# Designing a minibinder against ribose 1,5-bisphosphate phosphokinase

The target is ribose 1,5-bisphosphate phosphokinase from Neptuniibacter.

Target sequence: MQGKLFYLMGASGSGKDSLLQGCRELLHPEDRTIIAHRFITRAAGAGGENHIHLTEKEFNMREQSGLFAMHWTSHKHLYGISSEIDTWLDAGLNVIMNGSREYLSKALEQYDQLVPVMINVDSNLLKKRLINRGRETPQEIEKRLLRHETLLHEMPEETLFVDNSHSLEEGIQTLMTIIKDNDLG

Starting binder: MTPEEFREVLERRLRQALRTVKIMGRAFEKAVRAGDFKRAAIVFKLWMRYFEPYRKKGREVINAP

Here is the predicted structure of the unmutated complex.
């Protein structure tokens, strides 16, 4: 039986990386779940994502050799997910990956076992954060909130939403519950 | 946005929310059957969180002129 591929998405400010770190700390071997590393041409930074840095040449070599299950470009950097996830999924391991919203439609065509997961924060809380920063006019804030809401509704119907509008602990527990108990029939 | 488009957006949100609610409900039932009442309480609290946005919408309808 194939494992499930949890494809996590979330806007800046959603807390996605913090939720992933919490899951990494809570996962045990009996959970049969692995968090896949992204390969990125952006240099690794302190306190950032635990990704594997590649030069563009190194990245292109792996891509041309068929070693990525998925790859995409975002903000002038190259992103890849190793084809080793196929071996893990075939062994019945669940895989959690940090995904791109723009690549999601291709990923859905590649993996029947893909579970799209959107990390979301209450719109009012986002609005308060933007107001507190003081860098945008009220009109710009409202336009950004409307665009954010529109993009959320473009998610596939099968998307699971993780509410991260409360404590980080509650968000982590929600995501862990989805991963451990995603037995939809 | 037309009224029909708005309704379709709301229906999609409801169907998407329902999928997570079903997972939480099954996780709650599983925890209760296993006698893991600490986890059952945690999952129940999380489960109820997913109704909160819809509670606000219901209130707005009730309070309309």
């Amino acid at each position: 039986m194939q494992g499930k591929l949890f494809y996590l998405m979330g806007a800046s400010g959603s807390g996605k990386d913090s939720l992933l770190q919490g899951c990494r700390e809570l996962l045990h071997p009996e959970d049969r779940t692995i968090i896949a590393h992204r390969f990125i041409t952006r240099a690794a930074g302190a306190g950032g994502e635990n990704h594997i840095h590649l030069t563009e040449k190194e990245f292109n070599m792996r891509e041309q050799s068929g070693l990525f299950a998925m790859h995409w470009t975002s903000h002038k950097h190259l992103y890849g997910i190793s084809s080793e996830i196929d071996t893990w999924l075939d062994a019945g391991l669940n895989v959690i990956m940090n995904g791109s919203r723009e690549y999601l439609s291709k990923a859905l065509e590649q993996y029947d076992q893909l579970v799209p997961v959107m990390i979301n924060v209450d719109s009012n809380l986002l609005k308060k954060r933007l107001i507190n920063r003081g860098r945008e006019t009220p009109q710009e804030i409202e336009k950004r909130l409307l665009r954010h809401e529109t993009l959320l509704h473009e998610m596939p119907e099968e998307t699971l939403f993780v509410d991260n509008s409360h404590s980080l602990e509650e968000g982590i527990q929600t995501l862990m519950t989805i991963i451990k108990d995603n037995d939809l029939g | 946005m037309t009224p029909e488009e708005f309704r379709e957006v709301l229906e999609r949100r409801l169907r998407q929310a329902l999928r997570t609610v079903k997972i939480m409900g099954r996780a709650f039932e599983k925890a209760v059957r296993a006698g893991d009442f600490k986890r059952a309480a945690i999952v129940f609290k999380l489960w109820m969180r997913y109704f909160e946005p819809y509670r606000k919408k219901g209130r707005e309808v009730i309070n309309a002129p």

Every structure and outcome here comes from computer prediction, and none has been confirmed by experiment.

## The contacts around target E170 and L184

In the binder's first helix, R26 hydrogen bonds to the backbone of target D183 and L184 and rests against L184. In its second helix, L46 lies against target E170 and Q173. What do R26M and L46E do together?

Result: Predicted affinity decreases, and the mutant cannot be placed reliably on the target. Methionine lacks arginine's hydrogen bond donors, and glutamate would bring a negative charge near target E170, so either substitution could be responsible.

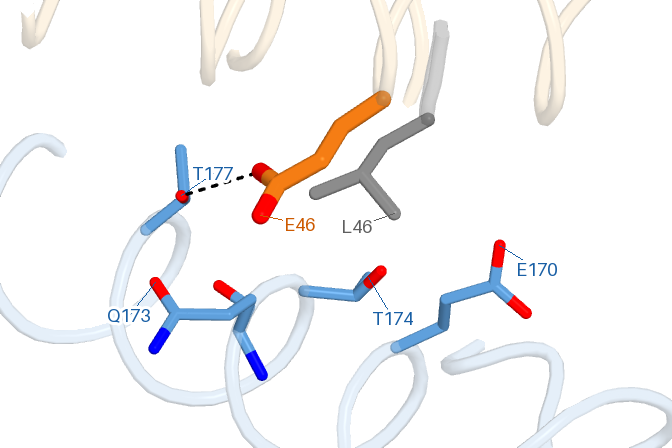
Binder L46E beside target E170, Q173, T174 and T177, with the old side chain in gray, the new one in orange and target residues in blue. Each close-up shows one of several predicted models, with close polar atoms joined by dashes; a bond that most other predictions lack is treated as absent in the text.

Binder V43 only grazes target T177. How does V43A fare when paired with L46H, at the contact with target E170 and Q173?

Result: The mutant ranks far lower than the parent sequence, and its position on the target is uncertain. Alanine offers less surface than valine, and a polar ring may fit poorly in leucine's place.

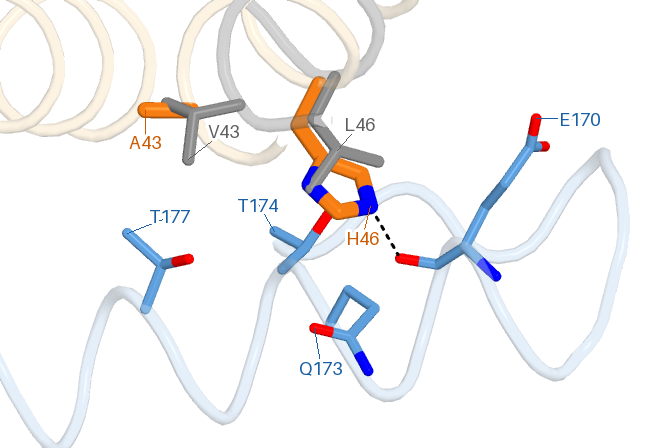
Binder L46H and V43A near target E170, Q173, T174 and T177.

Binder R49 leans on target H166 and forms a salt bridge with target E170, which binder L46 also touches. What follows from L46K and R49K?

Result: Predicted affinity decreases sharply, with no dependable model of the complex. Both lysines could in principle pair with target E170, so positive charge alone appears insufficient here.

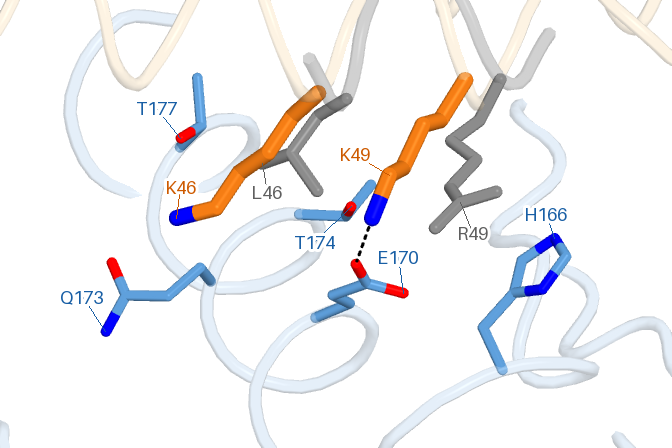
Binder L46K and R49K near target H166, E170 and Q173.

Binder I23 makes hydrophobic contact with target L160 and L184. What happens when I23K accompanies L46I, which reshapes the side chain facing target E170 and Q173?

Result: This mutant ranks lower, and its contacts cannot be assigned with confidence. A charge among the target's leucines is a plausible cost, though the different branching of binder I46 may also matter.

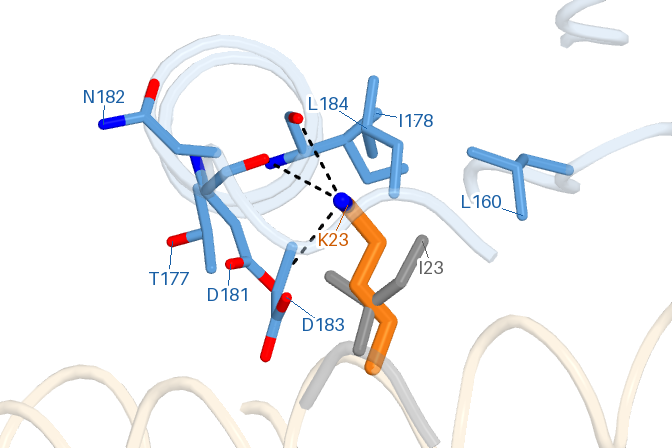
Binder I23K among target L160, I178, D181 and L184.

## The target strand from L160 to D163 and its surroundings

Binder Y50 hydrogen bonds to the backbone of target F161 and D163, and lies against both residues and target T174. Binder A27 touches target D181. How does a mutant with A27D and Y50Q compare?

Result: It ranks far lower and has no trustworthy placement. Losing the aromatic ring or bringing an acid near target D181 may be costly in this parent sequence, but there are no reliable contacts to test either idea.

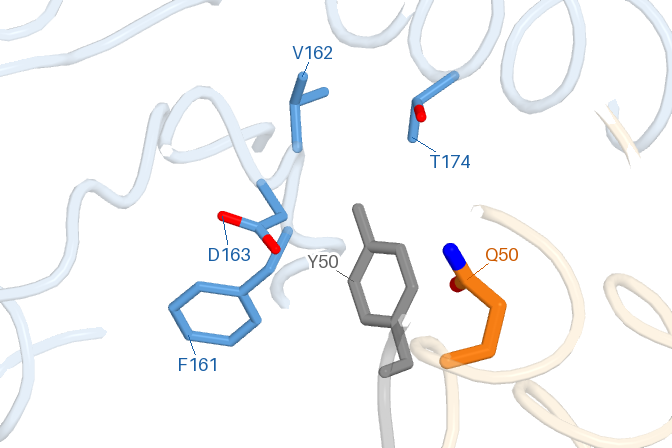
Binder Y50Q beside target F161, V162, D163 and T174.

Binder V9 sits against target H153, and binder I23 against target L160 and L184. What is the effect of V9Q with I23L?

Result: Predicted affinity is essentially unchanged, and the parent sequence stays. Binder Q9 still meets target H153, while binder L23 keeps target L160 and trades L184 for T177 and I178. This patch seems able to accept another hydrophobic side chain of the same size.

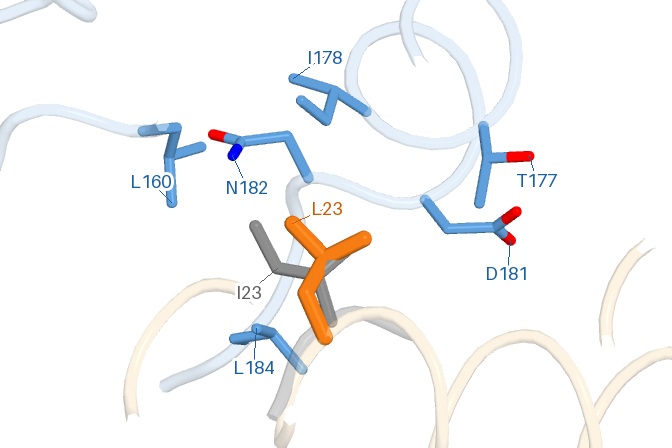
Binder I23L among target L160, T177, I178 and L184.

P53 and K57, in the binder's second helix, make no consistent contact with the target. What comes of P53S and K57R?

Result: Predicted affinity increases greatly, and this mutant becomes the parent sequence. Neither new residue makes a consistent contact either. Elsewhere, binder R12 now lies against target E157, and binder Y50 gains a hydrogen bond to target T174. Binder R13 loses its salt bridge with target E149, and binder Q16 loses its contact with target E157 and its hydrogen bond to the M155 backbone.

These exchanges do not explain so large a gain. Proline cannot donate a backbone hydrogen bond, so replacing it may let the helix settle into a better shape, but P53S is never tested apart from K57R.

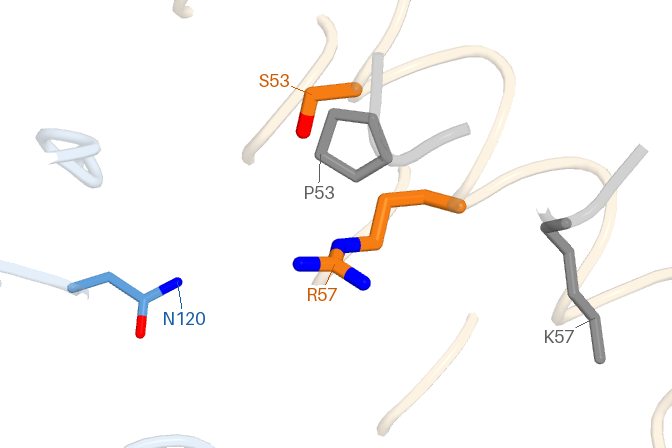
Binder K57R and P53S with target N120, the old binder laid onto the new pose.

Binder Q16 hydrogen bonds to the backbone of target P156 and touches target F161. What if Q16I is combined with I23N, at the contact with target L160 and L184?

Result: The mutant ranks far below the parent sequence, and no reliable arrangement emerges. Isoleucine's side chain cannot hydrogen bond, while asparagine is a polar partner for leucines, so both sites may be mismatched.

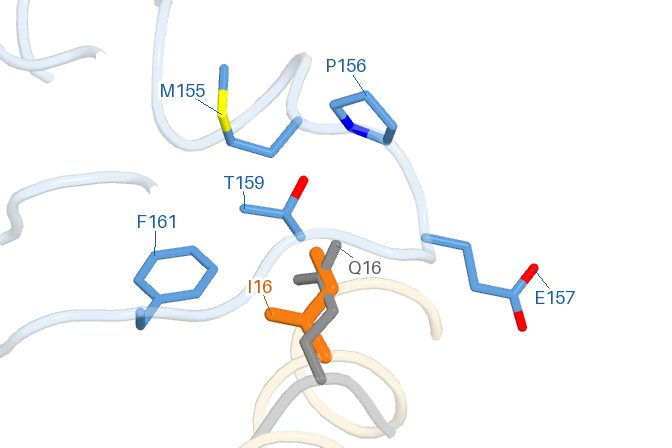
Binder Q16I near target M155, P156, E157, T159 and F161.

Binder M24 rests on target T174 and T177, and binder V43 just brushes the latter. How do M24H and V43T affect the ranking?

Result: It stays about level, and neither substitution is kept. Binder H24 retains target T177, which binder T43 still only skims. New contacts join binder I23 to target I178, and salt bridges join binder R26 and K45 to target D183 and E170, respectively. These may offset the lost contact with target T174.

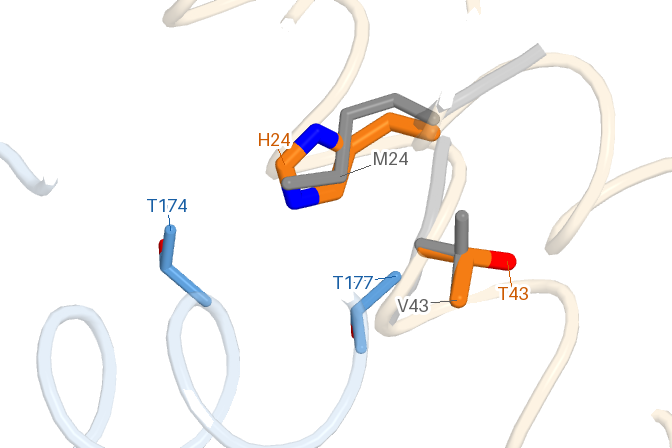
Binder M24H and V43T beside target T174 and T177.

## The target loop around E157 and the adjoining strand

Binder R12 hydrogen bonds to the backbone of target H153 and M155 and lies against E157. Binder R13 lightly touches target N120, L152 and H153. What do R12H and R13D bring?

Result: Predicted affinity decreases. Binder H12 keeps the contact with target E157 but not the hydrogen bonds, and binder D13 has no lasting contact. Histidine probably lacks the reach of arginine, although the charge reversal at position 13 could contribute on this acidic surface.

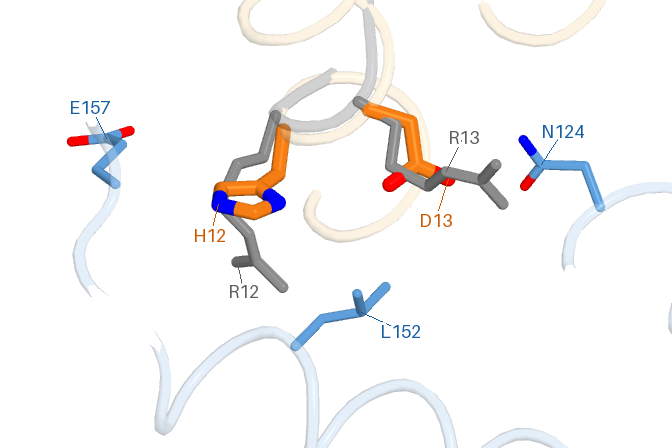
Binder R12H and R13D with target N124, L152 and E157, the old binder laid onto the new pose.

Binder Q16 engages target P156 and F161, while binder I23 engages target L160 and L184. Where does a mutant with Q16V and I23V rank?

Result: It ranks far lower. Binder V16 touches target E157 and F161 without the hydrogen bond to P156, and binder V23 meets target I178 instead of the leucines. The missing bond, the shorter hydrophobic side chain or both may account for the drop.

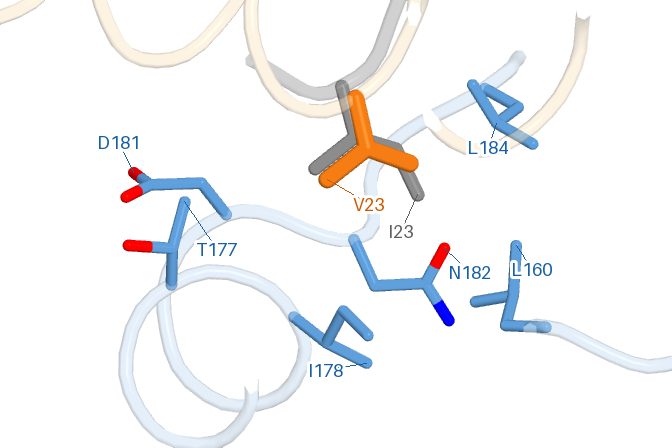
Binder I23V among target L160, I178 and L184.

In the parent sequence carrying S53 and R57, binder A27 touches target D181. Binder Y50 lies against target D163 and T174, hydrogen bonding to the D163 backbone and to T174. What do A27D and Y50Q do in this setting?

Result: Predicted affinity holds about steady, and the parent sequence is retained. Binder D27 meets target T177, and binder Q50 keeps the tyrosine's contacts except the hydrogen bond to target T174. Binder Q16 now touches target T159 and bonds backbone to backbone with target F161, whose surface meets binder A17 in its place. Binder K30 loses its salt bridge with target D181, and binder I42 leaves target Q173.

The same pair ranks far lower in the starting binder, so S53 and R57 together appear to make the design more tolerant of it.

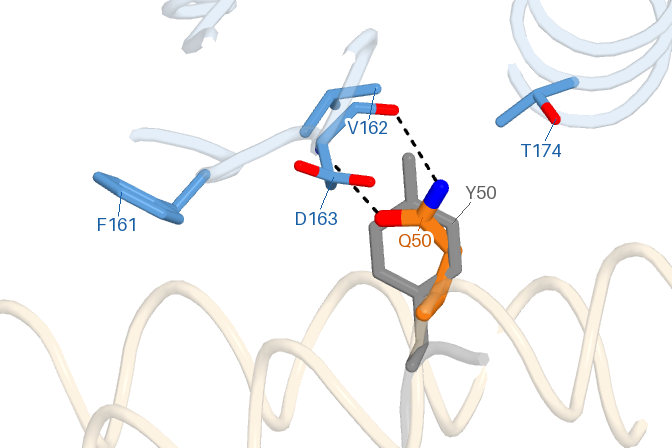
Binder Y50Q with target F161, V162, D163 and T174.

Binder R15 forms a salt bridge with target E157, and binder R12 reaches the backbone of target H153 and M155. What is the outcome of R12M with R15Y?

Result: The mutant ranks lower. Both new side chains lie against target E157, but the salt bridge and hydrogen bonds disappear, as does the bond from binder R19 to the target E157 backbone. Simple contact seems a poor replacement for polar interactions along this loop.

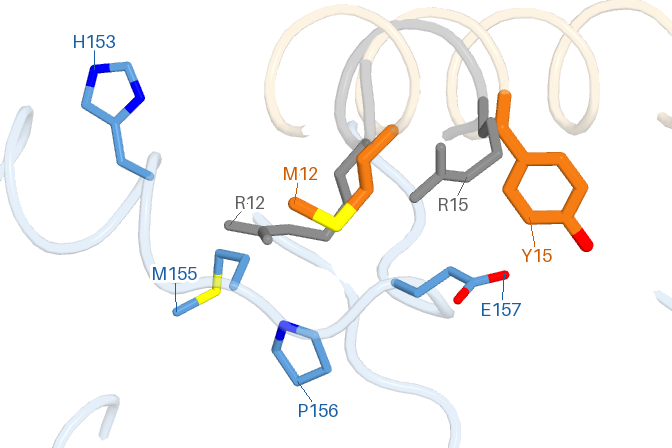
Binder R12M and R15Y near target H153, M155, P156 and E157.

Binder T20 makes only glancing contact with target L160 and F161, a helical turn from where binder Q16 bonds to the target P156 backbone. How do Q16Y and T20W fare?

Result: There is a large decrease in predicted affinity. Binder Y16 touches target F161 and bonds to its backbone, and binder W20 reaches target L160, T174 and I178. Binder R26 gains salt bridges with target D181 and D183, and binder K30 bonds to the target K180 backbone. However, binder V9 leaves target H153, and binder R12 loses its bonds to the target backbone. The bulky rings may shift the first helix, engaging one end at the expense of the other.

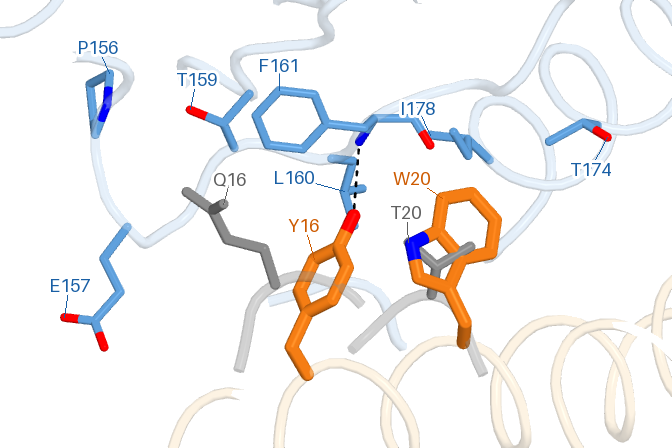
Binder Q16Y and T20W near target P156, L160, F161, T174 and I178.

## The acidic target residues E170, D163 and D181

Binder L46 lies against target E170 and Q173, while binder R49 touches target H166 and pairs with E170. What happens with L46R and R49E?

Result: This mutant ranks far lower. Binder R46 forms a salt bridge with target E170, but binder E49 puts a negative charge close to that same acid. Binder I23 gains contact with target I178, while binder R39 and Y50 lose hydrogen bonds to target Q173 and T174, respectively. Repulsion and the loss of leucine may outweigh the new salt bridge.

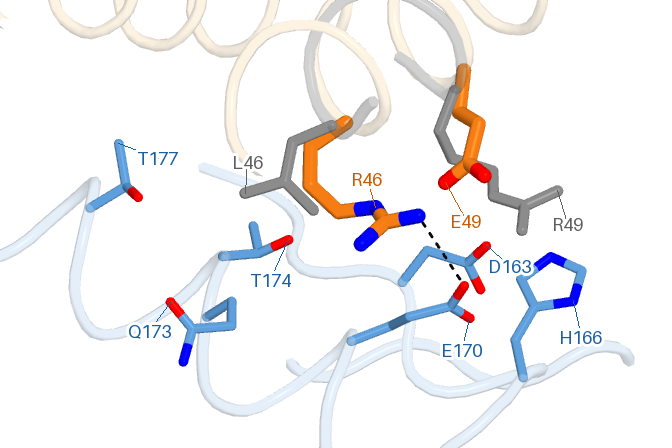
Binder L46R and R49E near target H166, E170, Q173 and T174.

Binder K30 forms a salt bridge with target D181, and binder Y50 contacts and hydrogen bonds to target D163 and T174. How does K30R with Y50Q compare?

Result: Predicted affinity increases, and both substitutions are kept. Binder R30 preserves the salt bridge, while binder Q50 still touches both of the tyrosine's partners and bonds to the target D163 backbone. Binder M1 and F6 now meet target H153, and binder R13 regains its salt bridge with target E149. Binder Q16, A27 and I42 no longer rest against target F161, D181 and Q173, respectively.

A small repositioning of the binder may explain the gain. Since neither substitution is tested alone, neither can take the credit.

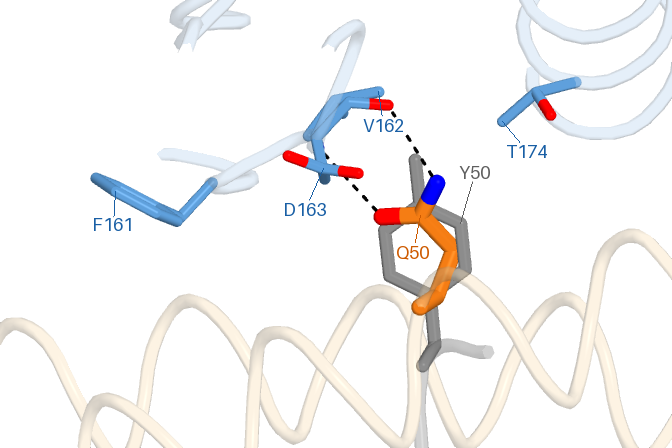
Binder Y50Q next to target F161, V162, D163 and T174.

## The whole interface

The best design overall carries K30R, Y50Q, P53S and K57R. It ranks far higher than the starting binder, and its interface is predicted with confidence.

Final binder: MTPEEFREVLERRLRQALRTVKIMGRAFERAVRAGDFKRAAIVFKLWMRQFESYRKRGREVINAP

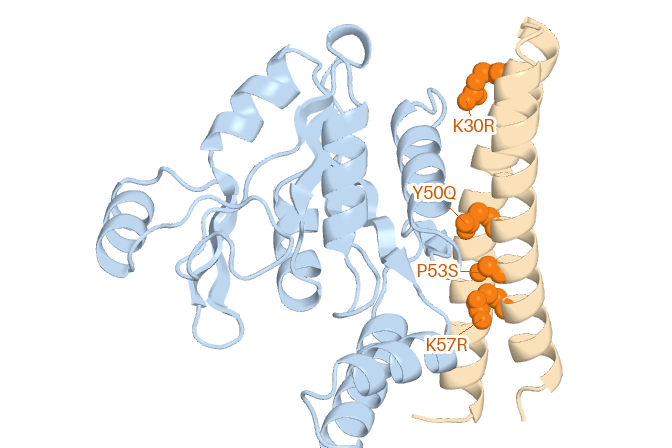
The final complex, with the target in pale blue, the binder in pale orange and the side chains that differ from the start as orange spheres.

What does this target want from a binder? Because substitutions come in pairs, preferences at single positions are inferences. Along the target segment from E149 to F161, the predictions favor binder arginines at 12, 13, 15 and 19 and glutamine at 16, which supply salt bridges and hydrogen bonds to the target backbone. At binder position 23 they favor isoleucine or leucine against the hydrophobic patch around target L160, with positive side chains at binder 26 and 30 facing target D181 and D183.

On the binder's second helix, they favor leucine at 46 and arginine at 49 beside target E170. Binder position 50 can reach the target D163 backbone with tyrosine or, once S53 and R57 are present, glutamine. That serine and arginine bring the largest predicted gain, and in the final model they touch target D163 and F161, respectively. Binder positions 9, 24 and 43 appear more permissive.

The predictions disfavor mutants that replace binder R12, Q16 or L46, put a polar or smaller side chain at 23, crowd 16 and 20 with aromatic rings, or set an acid next to target E170.